# Reviewing a minibinder for UPF0102 protein CW354_07245

The starting design is an 88-residue minibinder that lays its first two helices against a largely helical face of its target, UPF0102 protein CW354_07245 from Parvularculaceae. All structures and binding changes here are computed, and none is confirmed by measurement.

Target sequence: MTPGAETDRRRRAERGGRRAEFLASLTLMLKGFAILERRFKTPAGEIDLIAKRGPLLVFAKVKARGTADQAVEAVTASARRRIERAAGLFLARRAHLAECVMRYDILAVSGLRVRHKPDAWREGE

Starting design: DEDEREANFRALLLEFAEMAKDEDEAEVDELIALVARVFGDSPDFEDLARSAFREAGISDDKAKKYIRKFKKARKKHKKEEKKKKKKK

Computed backbone of the complex, before any changes:
Amino acid sequence: MTPGAETDRRRRAERGGRRAEFLASLTLMLKGFAILERRFKTPAGEIDLIAKRGPLLVFAKVKARGTADQAVEAVTASARRRIERAAGLFLARRAHLAECVMRYDILAVSGLRVRHKPDAWREGE
Amino acid sequence: DEDEREANFRALLLEFAEMAKDEDEAEVDELIALVARVFGDSPDFEDLARSAFREAGISDDKAKKYIRKFKKARKKHKKEEKKKKKKK
Repeated sequence: MTPGAETDRRRRAERGGRRAEFLASLTLMLKGFAILERRFKTPAGEIDLIAKRGPLLVFAKVKARGTADQAVEAVTASARRRIERAAGLFLARRAHLAECVMRYDILAVSGLRVRHKPDAWREGE
Repeated sequence: DEDEREANFRALLLEFAEMAKDEDEAEVDELIALVARVFGDSPDFEDLARSAFREAGISDDKAKKYIRKFKKARKKHKKEEKKKKKKK
């Protein structure tokens, strides 16, 4: 039972993170975005959600935090640089998106509440 | 476009179904209410939902229950939209 109980805790924690990303994607869809990628992985970094609404292309980080300020603060400069590098790799093979306006967003999730911080940082910040 | 939106809706229904396996009923009901707000008046909702639920291994009886709950949640959302329009 001890190994089974520990596995169940890990699965609940993983569900919490997946629930946060699910709620974030719903929020973007309600705002008219189409979700292009979920958990987009590259050797240089990972992007939680990539979404598009007309000419606007959003690279979003999802944070499960108790407040929006905590979520924003939790996205370090190092994490931002990794997301920016992954965004470059995403675009390198998708020339049809080259003319989109790029934006980096943070979605903070607590319970069922999602706070969307659009334009949370600019490249190099 | 319409194909991209349908694919997004299918993916959303599949993810909901996978999460519903391990969540309690109250959390599932809350998720249904949120997802119902995204679908609008999708004409192929039932077909998409049954396809996604089957892929996730949801029984036919449970799938019917979820579809019924989605439809109920959507009717509630439409009533709220109607009230907003009257206030304008």

The binder's first helix sets Phe9 against target Met29, Leu12 across target Phe22, Leu26 and Met29, and Glu15, Phe16 and Met19 around target Phe22. From the second helix, Leu31, Val35 and Val38 cover a nonpolar strip running from target Phe22 to Leu30. At the edge, binder Asp22 meets target Arg15, binder Glu27 forms a salt bridge with target Arg19, and binder Glu30 rests on target Leu112.

Mutations always refer to the binder. Each variant is built on and compared with the parent sequence, meaning the best design up to that point.

## Ala11Ile and Asp22Glu

The predicted consequence of Ala11Ile with Asp22Glu is preserved binding. The larger Ile11 settles against target Arg38, which alanine only grazed, while Glu22 largely loses aspartate's contact with target Arg15. Binder Asn8 also reaches target Ile35, and binder Glu15 pairs with target Arg38. The gains and the loss may offset one another. The parent sequence stays.

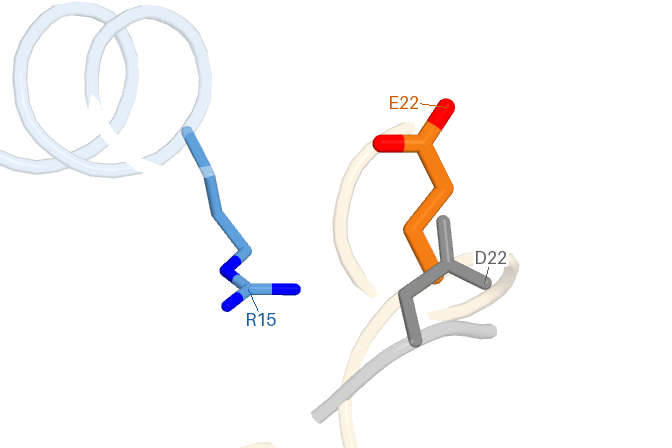
Asp22Glu beside target Arg15, with the old side chain in gray, the new one in orange and the target in blue. Only one of the repeated predictions is pictured each time, with dashes for its possible hydrogen bonds; only those that persist from model to model count as bonds in the text.

## Asp1Gly

The Asp1Gly mutant is classed as neutral for predicted affinity. Neither residue holds a steady target contact from the binder's N-terminus, which probably explains the tolerance. Binder Asn8 again meets target Ile35, without evident benefit, and the mutation is not kept.

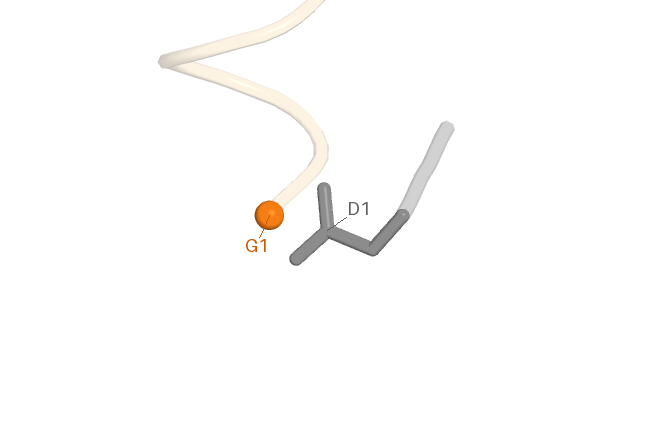
Asp1Gly, with no target residue near enough to be drawn.

## Glu23Ile and Val35Ile

Glu23Ile with Val35Ile leaves predicted affinity about as it is. In the binder's loop, Ile23 brushes target Arg19, where glutamate had no steady contact. Ile35 keeps valine's contact with target Leu26 but loses target Phe22, as does binder Phe16, while binder Glu27 gains target Leu112. The packing seems rearranged rather than improved, and neither mutation is retained.

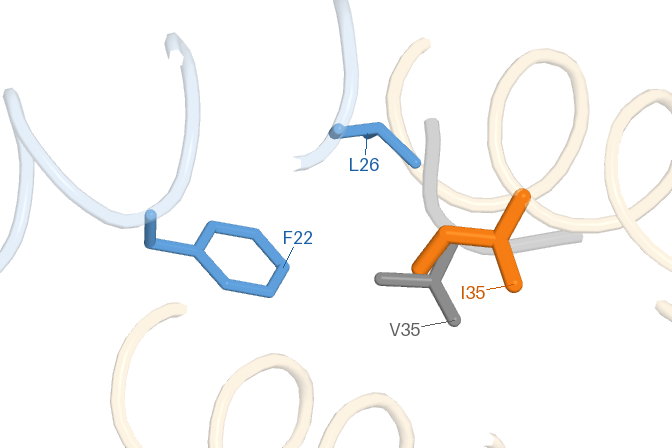
Val35Ile with target Phe22 and Leu26.

## Asn8Trp and Phe16Val

For Asn8Trp with Phe16Val, the takeaway is that predicted binding deteriorates sharply. In the parent, Asn8 lightly touches target Met29, Ala34, Ile35 and Arg38, and Phe16 lies against target Phe22. The variant cannot be placed reliably, so its contacts are unknown. Added bulk at position 8, the lost ring at position 16, or both could be responsible. The pair is dropped.

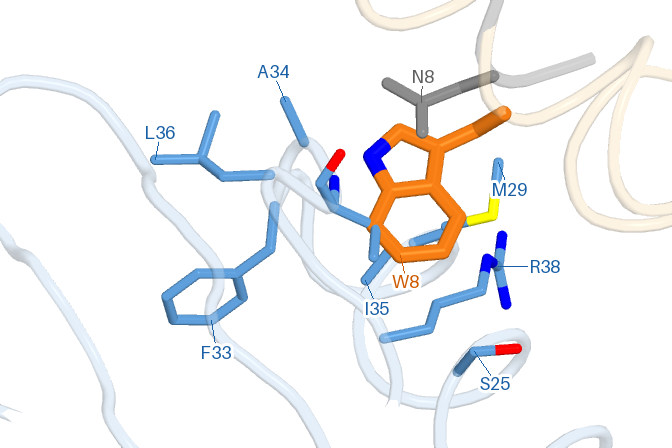
Asn8Trp, with the variant laid onto the earlier design's pose, near target Met29, Ala34, Ile35 and Arg38.

## Glu15Asp and Met19Ile

The variant with Glu15Asp and Met19Ile outperforms the parent sequence in predicted binding. Both first-helix positions keep their contact with target Phe22, and Ile19 also lies against target Arg19. A branched, less flexible side chain may fit well between the ring and the arginine's nonpolar stem, while aspartate keeps a negative charge near an arginine-rich surface. Their contributions cannot be separated, and both enter the parent sequence.

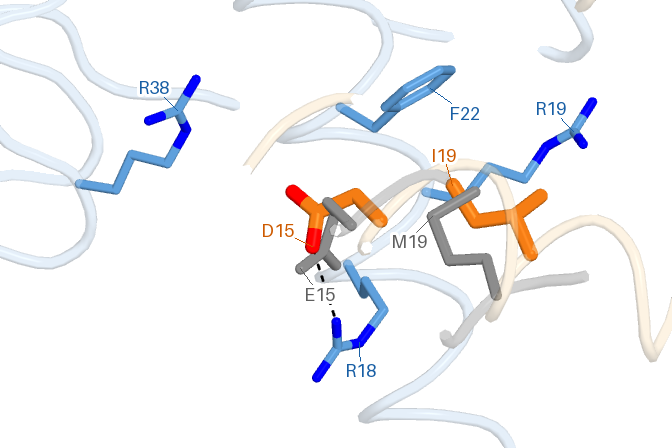
Met19Ile and Glu15Asp among target Arg18, Arg19, Phe22 and Arg38.

## Phe16Met

The computed consequence of Phe16Met is weakened binding. Methionine still reaches target Phe22, and binder Asp15 gains a salt bridge with target Arg38. As this mutation stands alone, the loss belongs to position 16. A flat, rigid ring probably suits the target's ring, or supports the binder's own helices, better than a flexible chain does. Phe16 stays.

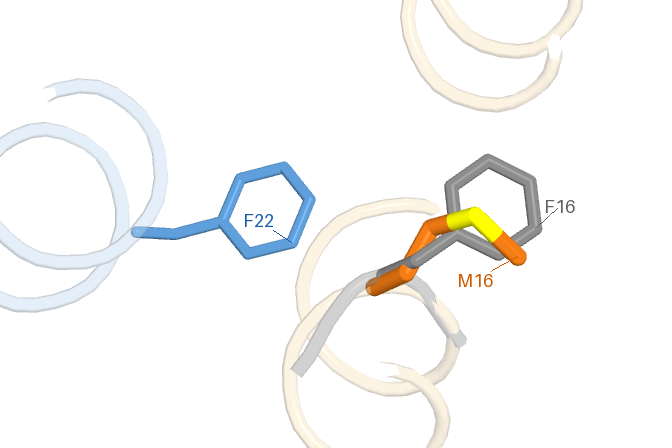
Phe16Met against target Phe22.

## Glu23Gln and Val38Thr

The Glu23Gln and Val38Thr double mutant is classed as reducing predicted affinity. In this parent, Glu23 forms a salt bridge with target Arg19, which neutral glutamine only skims. Thr38 keeps target Leu26 and Leu30 but loses Met29, and brings a hydroxyl to a nonpolar patch. Either change could cost binding, despite binder Asp15 pairing with target Arg38. Both are discarded.

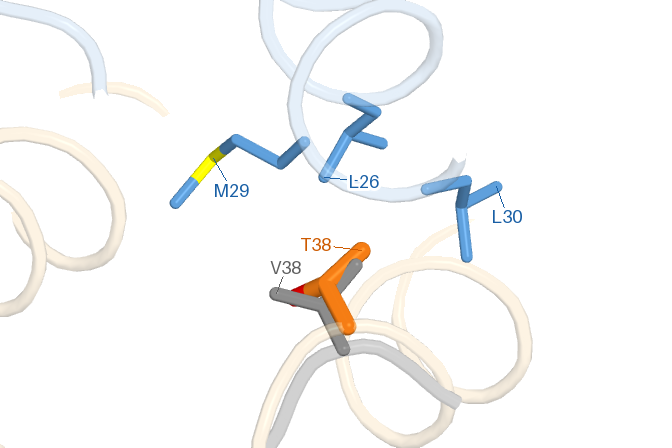
Val38Thr facing target Leu26, Met29 and Leu30.

## Ala7Arg and Leu31Met

Ala7Arg with Leu31Met improves predicted affinity for the target. Position 7 has no steady target contact before or after. On the second helix, Leu31 rests on target Leu112 in this parent, whereas Met31 meets target Phe22, and binder Leu34 gains target Leu26. Methionine's flexible reach toward the ring is a plausible explanation, though an indirect effect of Arg7 cannot be excluded. Both are carried forward.

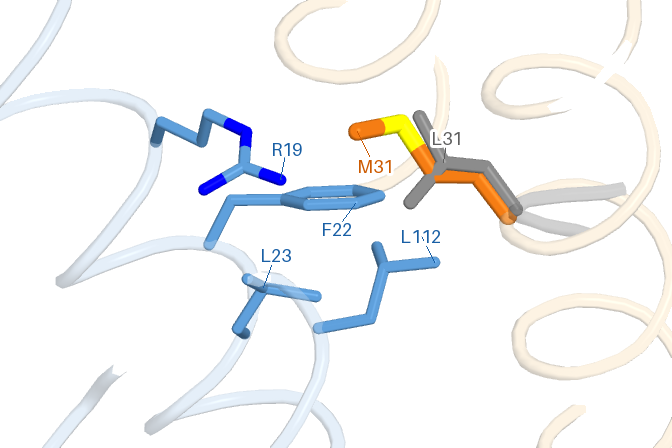
Leu31Met among target Arg19, Phe22, Leu23 and Leu112.

## Asn8Ser and Glu18Ala

With Asn8Ser and Glu18Ala, modelled binding deteriorates. The parent's Asn8 now packs against target Ile35 and hydrogen-bonds to its backbone. Serine keeps that bond but shifts its packing to target Met29, and Ala18 gives up most of glutamate's contact with target Arg18. Binder Glu4 gains target Leu36 and binder Asp15 pairs with target Arg38, but these apparently fail to offset the smaller side chains. The parent is unchanged.

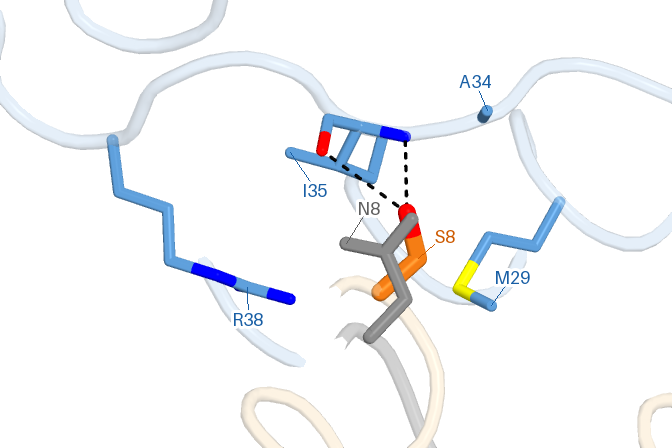
Asn8Ser near target Met29, Ala34, Ile35 and Arg38.

## Asn8Gln and Met31Asn

The variant with Asn8Gln and Met31Asn falls far below the parent sequence in predicted binding. Gln8 retains the backbone hydrogen bond and packing at target Ile35 and adds target Ala34, while binder Asp15 again pairs with target Arg38. Asn31 still touches target Phe22, but offers a short polar amide in place of methionine's nonpolar chain. That mismatch is the likelier cause, although it is not isolated. Neither mutation is kept.

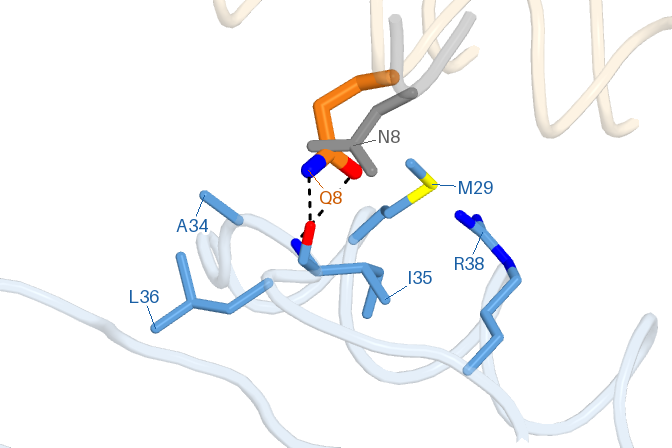
Asn8Gln beside target Met29, Ala34, Ile35, Leu36 and Arg38.

## Asn8Glu and Arg37Met

The expected consequence of Asn8Glu with Arg37Met is greatly weakened binding. Glu8 loses the backbone hydrogen bond and lies against target Met29 and Ile35, where a charge may be costly to shield from water. Met37 touches target Leu30 as arginine did, while binder Leu34 loses target Leu26. Either mutation may contribute, and both are dropped.

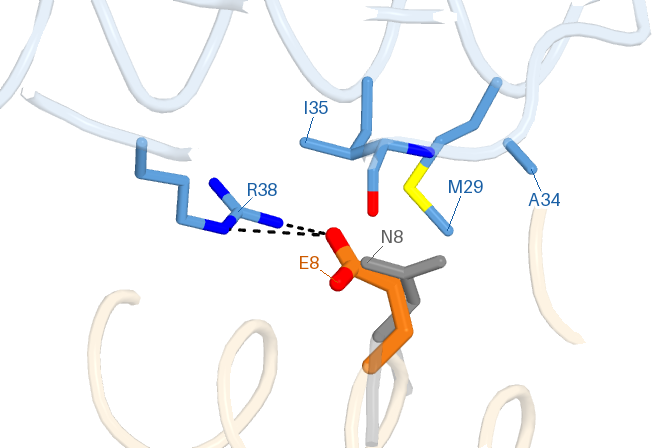
Asn8Glu with target Met29, Ala34, Ile35 and Arg38.

## Asn8Trp

The single mutant Asn8Trp is classed as lowering predicted affinity. Tryptophan spreads over target Met29, Ala34 and Ile35 but loses the backbone hydrogen bond. Further along the helix, binder Asp15 switches its salt bridge from target Arg18 to Arg38, and binder Glu18 also loses target Arg18. The bulky ring may be displacing the helix, so touching more of the target need not mean a better fit. It is not retained.

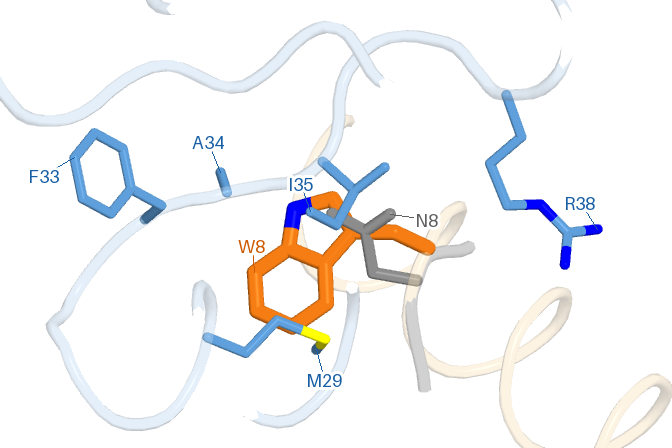
Asn8Trp near target Met29, Phe33, Ala34, Ile35 and Arg38.

## Phe9Trp and Val38Ile

Phe9Trp with Val38Ile weakens predicted affinity for the target. The larger residues keep their predecessors' partners: target Met29 for Trp9, and target Leu26, Met29 and Leu30 for Ile38. Binder Asp15 loses its salt bridge with target Arg18. Crowding around target Met29 is possible, but the contacts do not single out either mutation. The parent sequence stays.

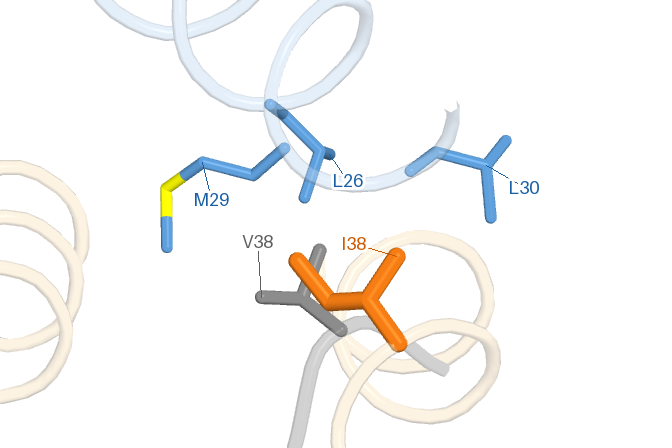
Val38Ile against target Leu26, Met29 and Leu30.

## Glu4Ala and Phe9Tyr

With Glu4Ala and Phe9Tyr, computed binding holds steady. Ala4 gives up glutamate's contact with target Ala34, and Tyr9 lies on target Met29 as phenylalanine does. This suggests that the contact from position 4 is dispensable and that the ring at position 9 tolerates a hydroxyl. Neither mutation is adopted.

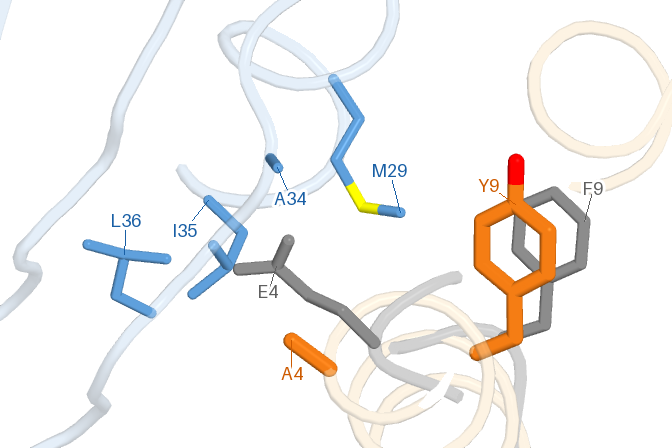
Glu4Ala and Phe9Tyr with target Met29, Ala34, Ile35 and Leu36.

## Asn8Ile

The Asn8Ile variant's predicted binding surpasses that of the parent sequence. Isoleucine gives up the backbone hydrogen bond but keeps the packing against target Ile35. Binder Asp15 gains packing with target Arg18 and a salt bridge with target Arg38, while binder Leu12 loses target Phe22 and Leu26.

A medium-sized nonpolar side chain appears to suit this edge of the target's strand. Serine and glutamine keep the hydrogen bond in variants that fare worse, tryptophan may be too large, and glutamate brings a charge. The bridge to target Arg38 also appears in several poorer variants, so it is unlikely to explain the gain alone. Ile8 joins the parent sequence.

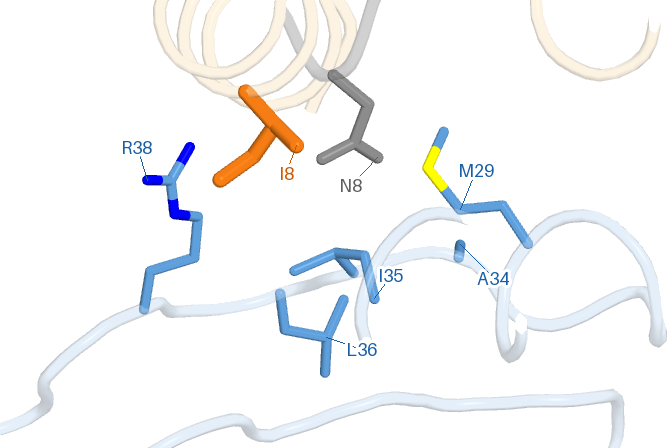
Asn8Ile beside target Met29, Ala34, Ile35, Leu36 and Arg38.

## Glu18Gln and Val35Asp

The predicted consequence of Glu18Gln with Val35Asp is much weaker binding. Gln18 still lies against target Arg18, though without a complementary charge. Asp35 puts a carboxylate where valine meets target Phe22 and Leu26, and binder Glu27 loses its salt bridge with target Arg19. Burying a charge on this nonpolar strip is probably the larger penalty, though the mutations are not separated. Both are discarded.

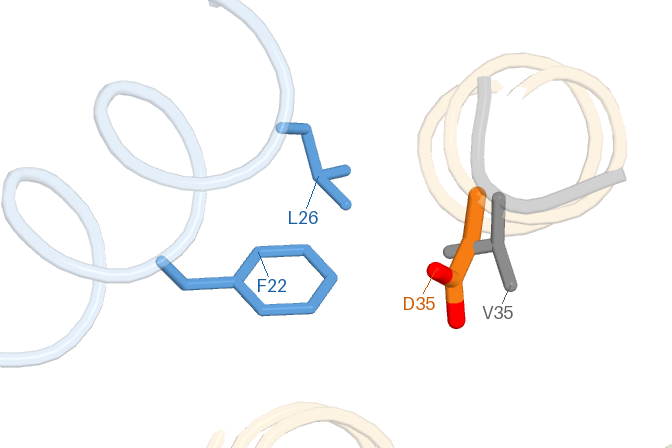
Val35Asp against target Phe22 and Leu26.

## Glu30Val and Arg37Lys

The Glu30Val and Arg37Lys double mutant is classed as neutral for modelled affinity. Val30 keeps the contact with target Leu112, and Lys37 the one with target Leu30. Binder Met31 gains target Leu112, while binder Phe9 loses target Met29. These second-helix positions seem to accept different side chains, and the parent is unchanged.

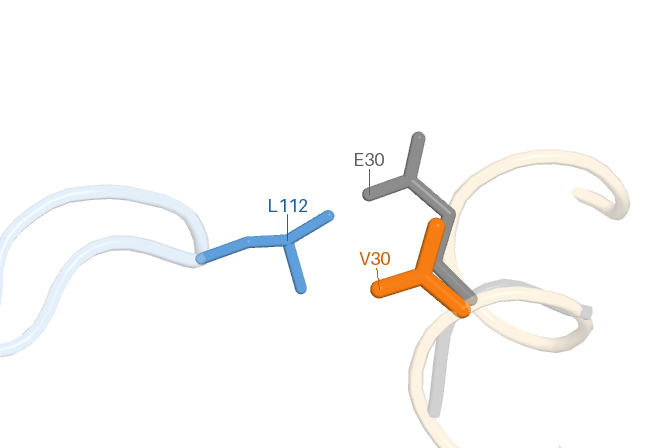
Glu30Val beside target Leu112.

## Glu18Tyr and Arg37Ala

Glu18Tyr with Arg37Ala leaves expected affinity about where it is. Tyr18 takes over glutamate's contact with target Arg18, and Ala37 only grazes target Leu30, which arginine lay against. Unless the effects cancel, neither the acid at position 18 nor the long side chain at position 37 is essential. This also points toward Val35Asp and Asn8Glu as the main liabilities in their earlier pairs. The mutations are not kept.

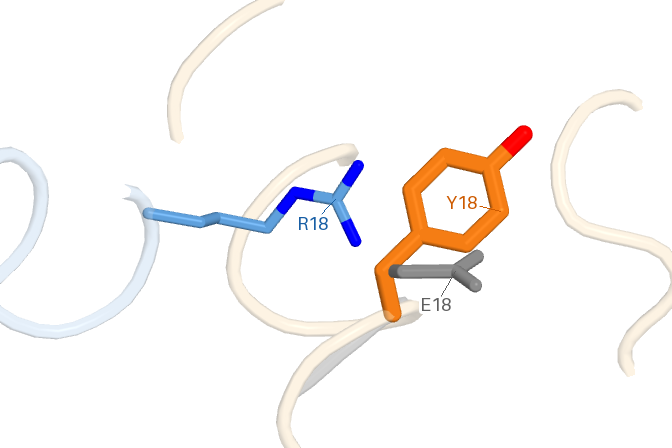
Glu18Tyr beside target Arg18.

## The resulting design

The best design overall carries Ala7Arg, Asn8Ile, Glu15Asp, Met19Ile and Leu31Met. Its predicted binding is far better than the starting design's, and its interface is modelled with confidence.

Final sequence: DEDERERIFRALLLDFAEIAKDEDEAEVDEMIALVARVFGDSPDFEDLARSAFREAGISDDKAKKYIRKFKKARKKHKKEEKKKKKKK

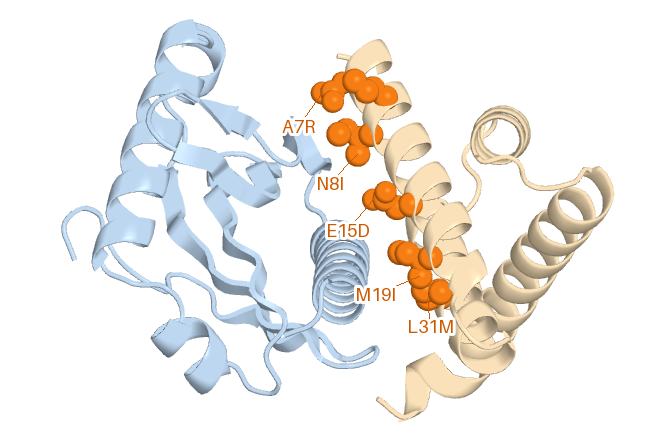
The whole final complex, with the target in pale blue, the binder in pale orange and the side chains that differ from the start as orange spheres.

## What this target wants from a binder

The predictions favor nonpolar cover over target Phe22, Leu26, Met29 and Leu30. Binder Phe16, Ile19, Met31 and Val35 surround target Phe22, binder Val35 and Val38 cover target Leu26, and binder Phe9, Leu12 and Val38 meet target Met29. The clearest preferences, from single mutations, are phenylalanine over methionine at position 16 and isoleucine over asparagine or tryptophan at position 8, against target Ile35.

Along the charged rim, the favored design pairs binder Asp15 with target Arg18 and Arg38, binder Asp22 with target Arg15, and binder Glu23 and Glu27 with target Arg19. An added salt bridge does not by itself ensure better predicted binding. Binder positions 1, 4, 18, 30 and 37 appear to offer some freedom.

The predictions argue against tryptophan at binder position 8 and methionine at 16. On the less certain evidence of paired mutations, they also discourage a charge at 8 or 35, polar side chains at 31 or 38, and enlarging 9 and 38 together.